Biochemist: What are we starting from?

Structural biologist: The target is a Rieske 2Fe-2S domain-containing protein from Gammaproteobacteria: MTIICSIADLSEGQPKIIEVAGMGSLIVLLKRGQTQVFKNRCPHANARLNADSDNILAYDEYHIYCQLHGAQFDPYTGQCVLGPCRGQGLTRLSSAVEKGLVVLKDFDQPDIV

The starting binder is a nanobody: QVQLVESGGGLVQAGGSLRLSCAASGRTSSIEVNGWFRQAPGKEREFVAAILSIDGSTYYADSVKGRFTISRDNAKNTVYLQMNSLKPEDTAVYYCAAKGFTPSGTTIYVEVYWGQGTQVTVSS

Numbering is sequential along each chain, not by an antibody scheme. All structures and binding outcomes here are computed, not measured.

Biochemist: Where is the site?

Structural biologist: The binder's CDR3 runs along the target's Lys16 to Val20 strand and also reaches target Ile3, Ile4, Cys5, Asp9 and Asp54. CDR2 meets target Lys99 and Leu101, while CDR1 and the framework touch target Ile112 and Val113.

Biochemist: Does Ala98Gln + Pro103Ile + Thr106Asn, all in CDR3, retain less affinity than the starting design?

Structural biologist: No, it is predicted to hold more, and becomes the running best. Thr106 hydrogen-bonds to target Lys16 and Asp54; Asn106 engages both and adds bonds to the backbone of Pro15 and Ile17. Ile103 gains a contact with target Asp9, which binder Ile108 loses, and Gln98 has no steady partner. The amide's network plausibly helps, but the edits aren't separated.

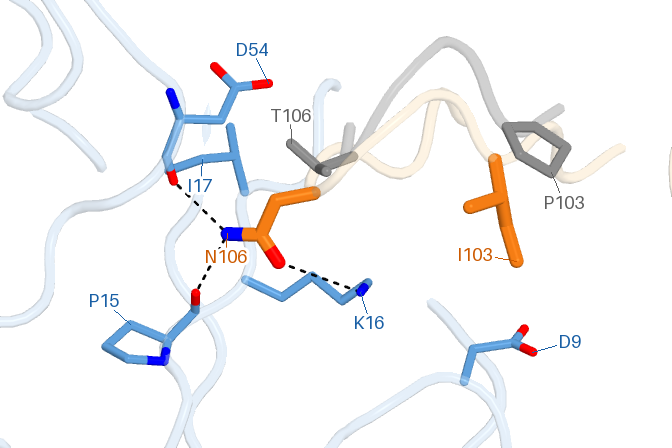
Thr106Asn and Pro103Ile, old side chains gray and new ones orange, with target Asp9, Pro15, Lys16, Ile17 and Asp54 in blue. Here and below, any dashes link polar atoms that lie close in one sampled model; the description keeps to bonds found in a majority of the models.

Biochemist: How would you classify the effect of Ile108Leu + Tyr109Trp on binding?

Structural biologist: Sharply decreased, in the prediction. Leu108 keeps the backbone pairing with target Ile17 and Glu19 but trades Lys16 for Cys5 and Asp9. Trp109 lies against target Glu19, as tyrosine does. Elsewhere, binder Lys99 loses its bond to target Ile3, so the loop may sit less well.

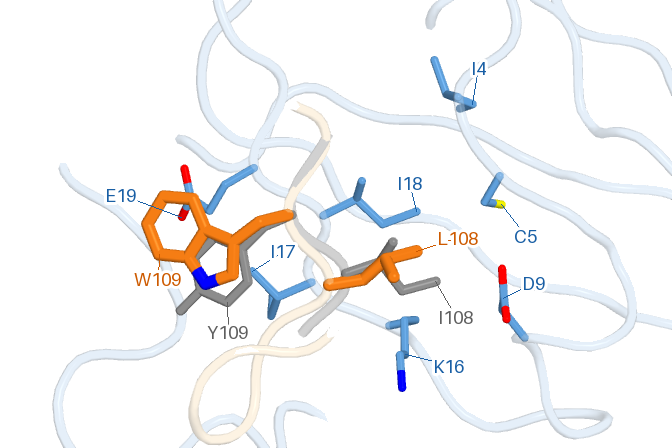
Ile108Leu and Tyr109Trp beside target Cys5, Asp9 and Lys16 to Glu19.

Biochemist: How does Phe101Leu + Asn106Phe look?

Structural biologist: Poor; modelled binding deteriorates badly. Phe101 covers target Ile3, Ile4 and Cys5, whereas the smaller leucine reaches only Cys5. Phe106 rests on target Gln14, Asp54 and Asn55, but its ring cannot make the amide's hydrogen bonds. Either loss could matter.

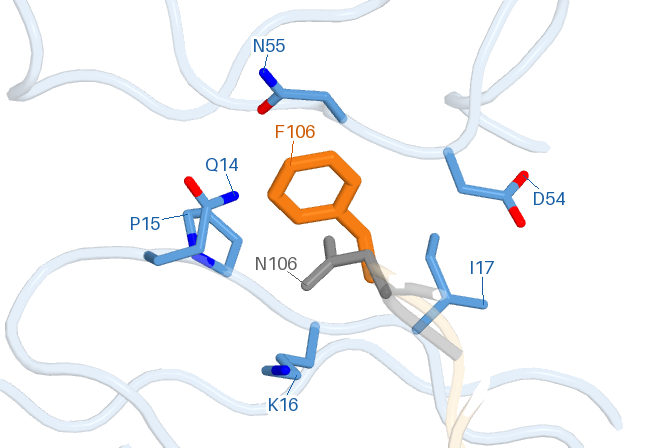
Asn106Phe with target Gln14, Pro15, Lys16, Ile17, Asp54 and Asn55.

Biochemist: Would Asn106Ser + Ile108Phe be preferred over the running best?

Structural biologist: No, the running best is expected to bind far better, and the variant has no reliable placement. Serine may be too short to bridge target Pro15, Lys16 and Asp54, and phenylalanine may fit awkwardly by Ile18.

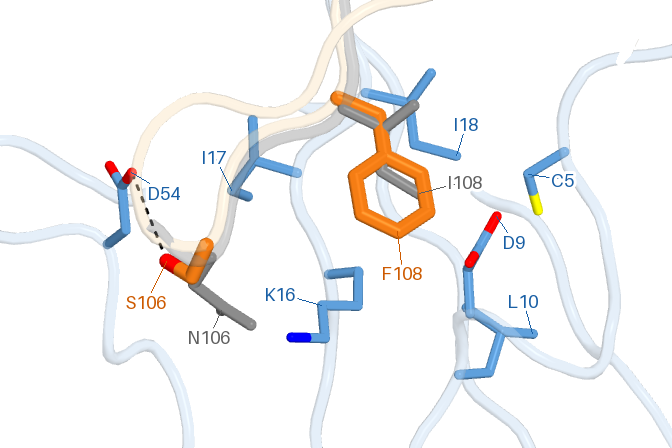
Asn106Ser and Ile108Phe near target Asp9, Lys16, Ile18 and Asp54.

Biochemist: True or false: Ile108Phe alone would favor binding.

Structural biologist: False; it is predicted to disfavor it, though less than the pair. The ring keeps isoleucine's contacts and adds target Cys5 and Asp9, so the contacts don't explain the drop. Perhaps isoleucine's β-branched shape better supports the strand pairing.

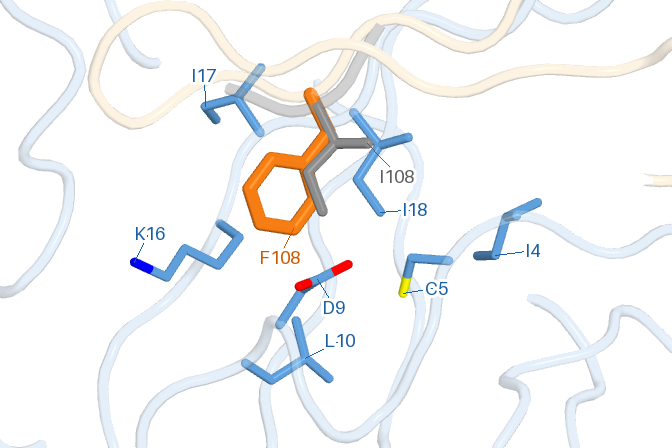
Ile108Phe among target Cys5, Asp9, Lys16 and Ile18.

Biochemist: In CDR2, does Leu52Ser + Asp55Asn retain less affinity?

Structural biologist: Yes, much less by prediction, and the docking becomes uncertain. Leu52 only grazes target Ile3 and Leu101, and binder Asp55 grazes target Lys99. Removing hydrophobic bulk and a charge opposite that lysine could hurt, but such light contacts hardly explain so large a loss.

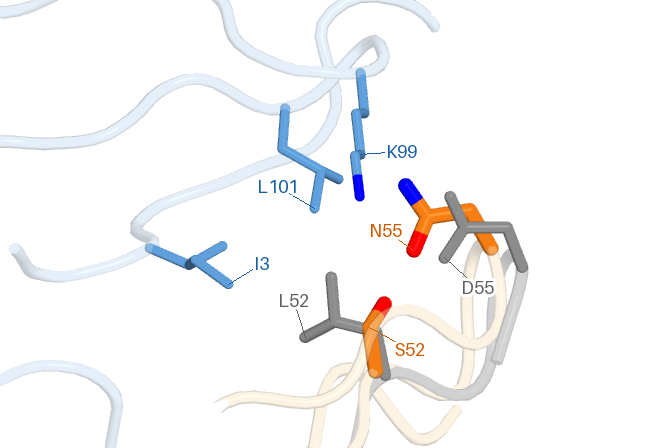
Leu52Ser and Asp55Asn laid onto the earlier design's pose, with target Ile3, Lys99 and Leu101.

Biochemist: Is binding increased, decreased or unchanged by Ser57Leu + Lys99Gly?

Structural biologist: Greatly decreased in the computation, with no dependable complex. Binder Ser57 hydrogen-bonds to target Lys99, while the binder's own Lys99 bonds to the backbone of target Ile3 and touches Val113. Neither replacement has a side chain able to form those bonds.

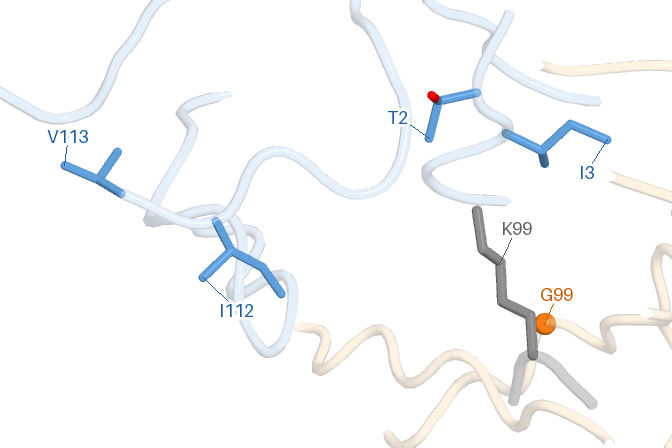
Binder Lys99Gly beside target Thr2, Ile3, Ile112 and Val113.

Biochemist: How does Asn106Asp + Tyr109Asn + Val112Phe look?

Structural biologist: Very poor; predicted binding falls and the pose is unresolved. Aspartate lacks asparagine's donor group and would bring negative charge near target Asp54. The other edits alter side chains touching target Glu19 and Val113, so the blame can't be assigned.

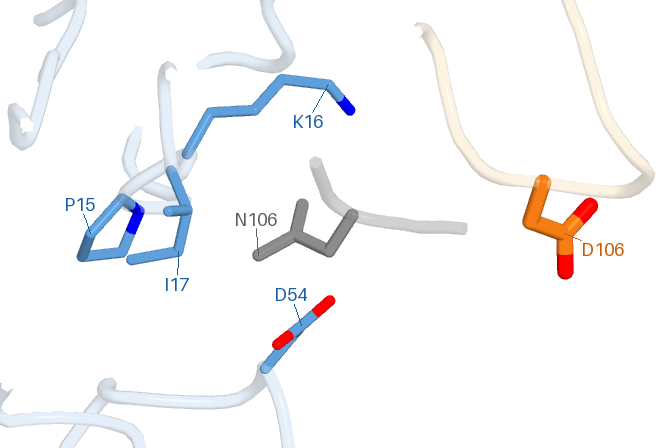
Asn106Asp laid onto the earlier design's pose, with target Pro15, Lys16, Ile17 and Asp54.

Biochemist: Would Asn106Gly be preferred?

Structural biologist: No, the running best binds better in the model. Glycine keeps just a backbone bond to target Lys16, losing the links to Pro15, Ile17 and Asp54. This single edit suggests that asparagine's network does contribute.

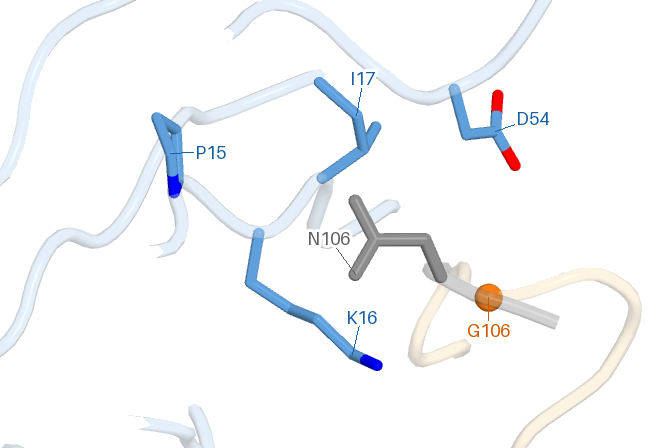
Asn106Gly with target Pro15, Lys16, Ile17 and Asp54.

Biochemist: True or false: Asn106Gly + Tyr109Arg would favor binding.

Structural biologist: False; it is expected to disfavor binding heavily, and no convincing pose emerges. Arginine could in principle complement target Glu19, tyrosine's partner, yet the pair fares worse than glycine alone. There are no trustworthy contacts to say why.

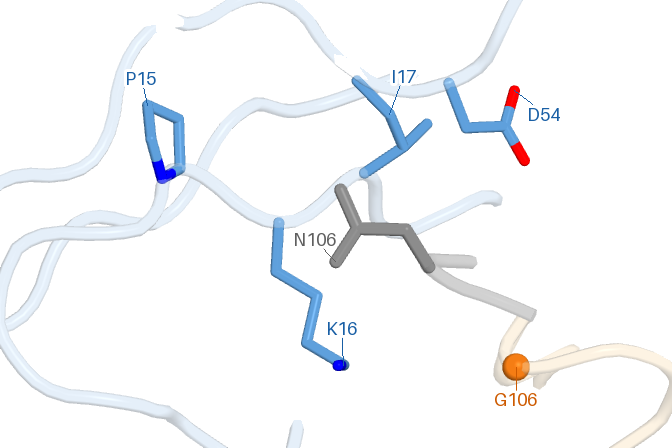
Asn106Gly laid onto the earlier design's pose, near target Pro15, Lys16, Ile17 and Asp54.

Biochemist: Does Gln98Ala + Phe101Thr + Tyr109Arg retain less affinity?

Structural biologist: Yes, it is predicted to retain less. Ala98 has no steady partner, and Arg109 still lies on target Glu19. Thr101 gives up phenylalanine's cover of target Ile3, Ile4 and Cys5, merely brushing Asp9. The pose shifts, bringing binder Glu32 near the like-charged Asp9. Lost hydrophobic cover and repulsion are both plausible causes.

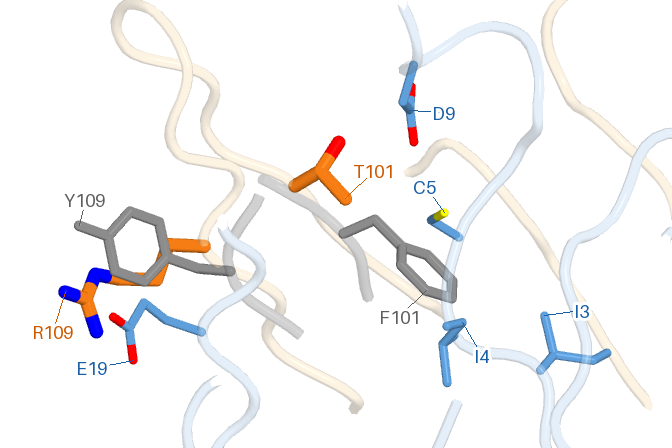
Phe101Thr and Tyr109Arg with target Ile3, Ile4, Cys5, Asp9 and Glu19.

Biochemist: How would you classify Glu32Leu, in CDR1?

Structural biologist: Predicted binding is increased, and this becomes the running best. Glutamate has no steady contact, but leucine settles on target Ile3 and Cys5. Binder Phe101 lets go of Ile3 and Ile4, while Phe37 and Ala97 gain target Ile112. A nonpolar side chain probably suits this hydrophobic patch better than an acid.

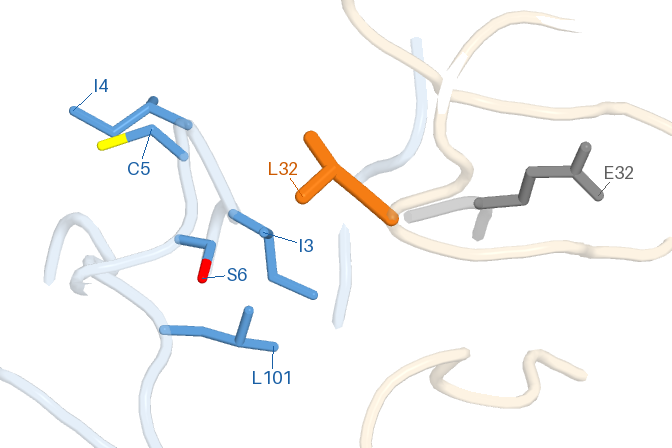
Glu32Leu beside target Ile3, Ile4, Cys5, Ser6 and Leu101.

Biochemist: How does Tyr109Arg look on its own?

Structural biologist: Unremarkable, with modelled binding about unchanged, so tyrosine stays. Both side chains rest against target Glu19, and no salt bridge appears despite the opposite charges.

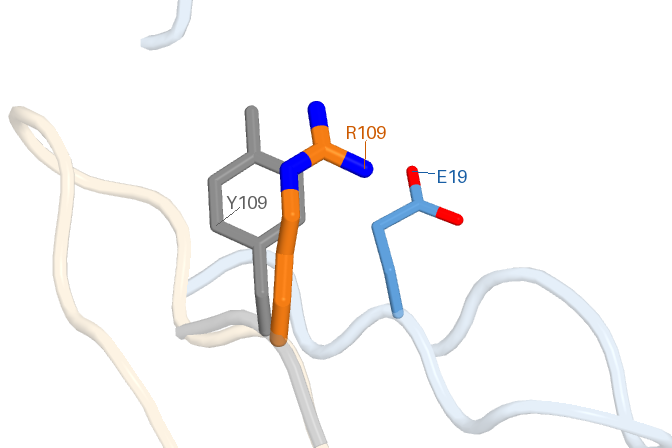
Tyr109Arg next to target Glu19.

Biochemist: Would Leu32Met + Ile108Ser be preferred?

Structural biologist: No, the running best is predicted to bind better. Met32 keeps target Cys5 but loses Ile3. Ser108 preserves the backbone pairing and still touches target Ile18, though with much less nonpolar surface. Both edits may thin the hydrophobic packing.

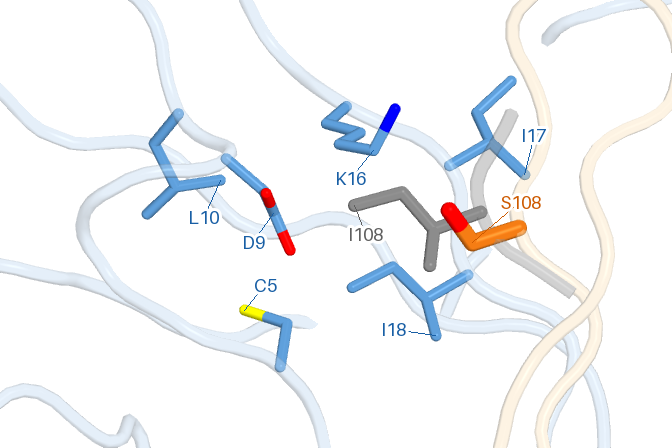
Ile108Ser near target Cys5, Lys16, Ile17 and Ile18.

Biochemist: True or false: Leu52Asn + Ile108Tyr + Val110Trp would favor binding.

Structural biologist: False; computed binding is far weaker, with no settled placement. Leu52, on target Leu101, turns polar. Ile108 and Val110 pair with the target's backbone and lean on its Ile18 and Val20, where two large rings may not fit.

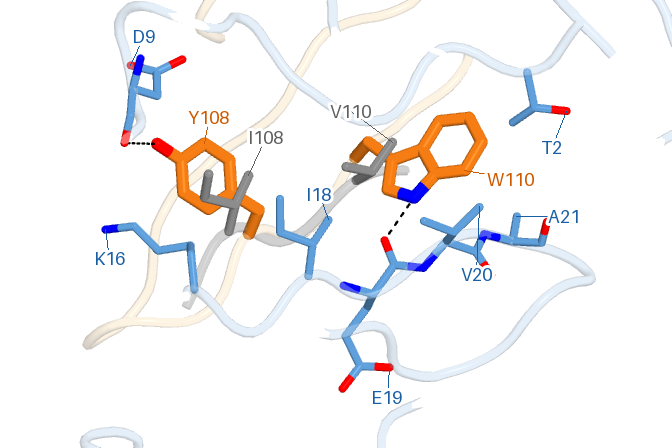
Ile108Tyr and Val110Trp along target Lys16, Ile18, Glu19, Val20 and Ala21.

Biochemist: Does Thr107Gly retain less affinity?

Structural biologist: Yes, far less in the prediction. Threonine nestles against target Ile17 and Glu19 and hydrogen-bonds to Asp54; glycine hardly reaches Ile17 or Asp54. Neighboring binder Asn106 also loses its bonds to target Pro15 and Ile17, suggesting that threonine braces this stretch of CDR3.

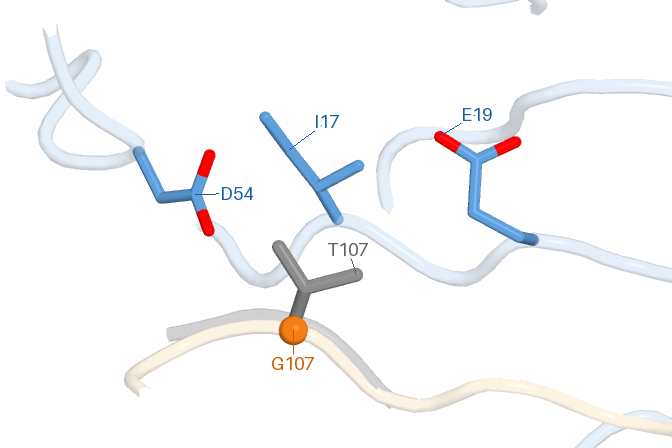
Thr107Gly with target Ile17, Glu19 and Asp54.

Biochemist: Is binding increased, decreased or unchanged by Tyr109Ser?

Structural biologist: Essentially unchanged in the model, so the running best stands. Serine only skims target Glu19, and the bonds around binder Asn106 rearrange. Tyrosine's contact apparently contributes little here.

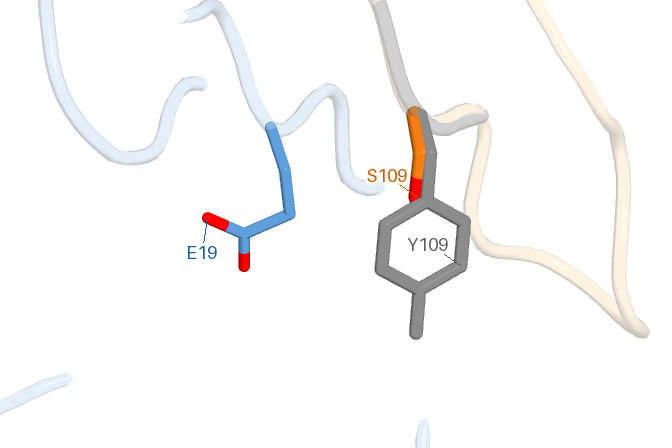
Tyr109Ser next to target Glu19.

Biochemist: How does Leu32Met + Asn106Gly look?

Structural biologist: Poor; predicted binding deteriorates. Met32 this time covers target Ile3, Ile4 and Cys5, but Gly106 again keeps only a backbone bond to target Lys16. Since glycine alone was unfavorable earlier, it is the likelier cause.

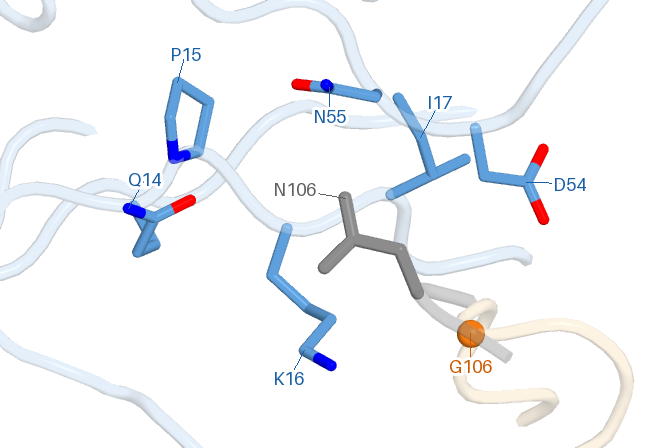
Asn106Gly among target Pro15, Lys16, Ile17 and Asp54.

Biochemist: Would Ile54Ser + Tyr109Arg be preferred?

Structural biologist: Yes, it is expected to bind better and becomes the running best. In CDR2, Ile54 only brushes the target's Lys99 to Leu101 turn, whereas serine hydrogen-bonds to the backbone of that Lys99 and touches Leu101. Arg109 stays on target Glu19. Arginine alone was neutral, so serine probably supplies the gain, although it isn't tested singly.

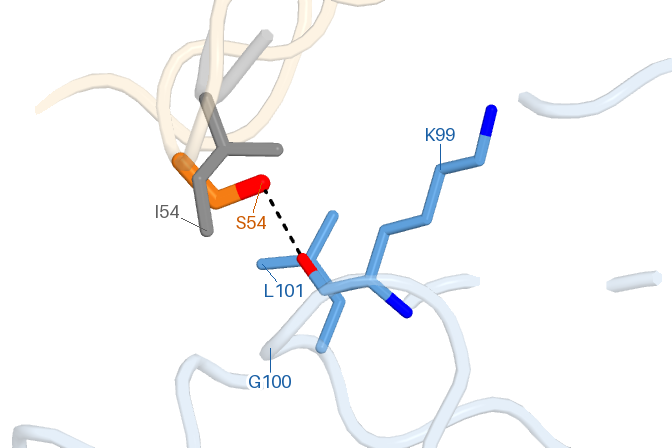
Binder Ile54Ser beside target Lys99, Gly100 and Leu101.

Biochemist: Which design is best overall?

Structural biologist: That last one, carrying Glu32Leu + Ile54Ser + Ala98Gln + Pro103Ile + Thr106Asn + Tyr109Arg. Its interface is modelled with confidence, and its predicted binding is far better than the starting design's.

Its sequence is: QVQLVESGGGLVQAGGSLRLSCAASGRTSSILVNGWFRQAPGKEREFVAAILSSDGSTYYADSVKGRFTISRDNAKNTVYLQMNSLKPEDTAVYYCAQKGFTISGNTIRVEVYWGQGTQVTVSS

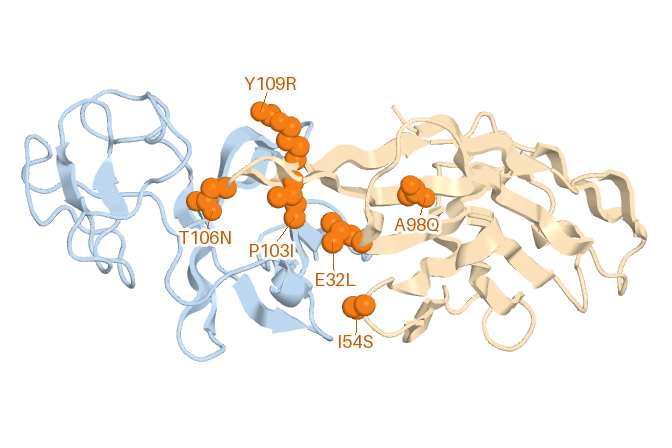
The whole final complex, target pale blue and binder pale orange, with side chains that differ from the start as orange spheres.

Biochemist: So what does this target want from a binder?

Structural biologist: The predictions favor a CDR3 that pairs, backbone to backbone, with target Ile17, Glu19 and Ala21. On the binder, that stretch does best with Asn106 bonding to target Pro15, Lys16 and Asp54, Thr107 bracing it, and β-branched Ile108 against target Ile18. Position 109 accepts tyrosine, arginine or serine in single edits.

They also favor nonpolar Leu32 on target Ile3 and Cys5, and probably small, polar Ser54 at the target's Lys99 turn. Binder Leu52, Asp55, Ser57, Lys99, Phe101 and Val110 look worth keeping, though each changes only alongside other edits.

They argue against glycine at binder positions 106 or 107, an acid at 32, and an aromatic ring at 108, even one that touches more of the target.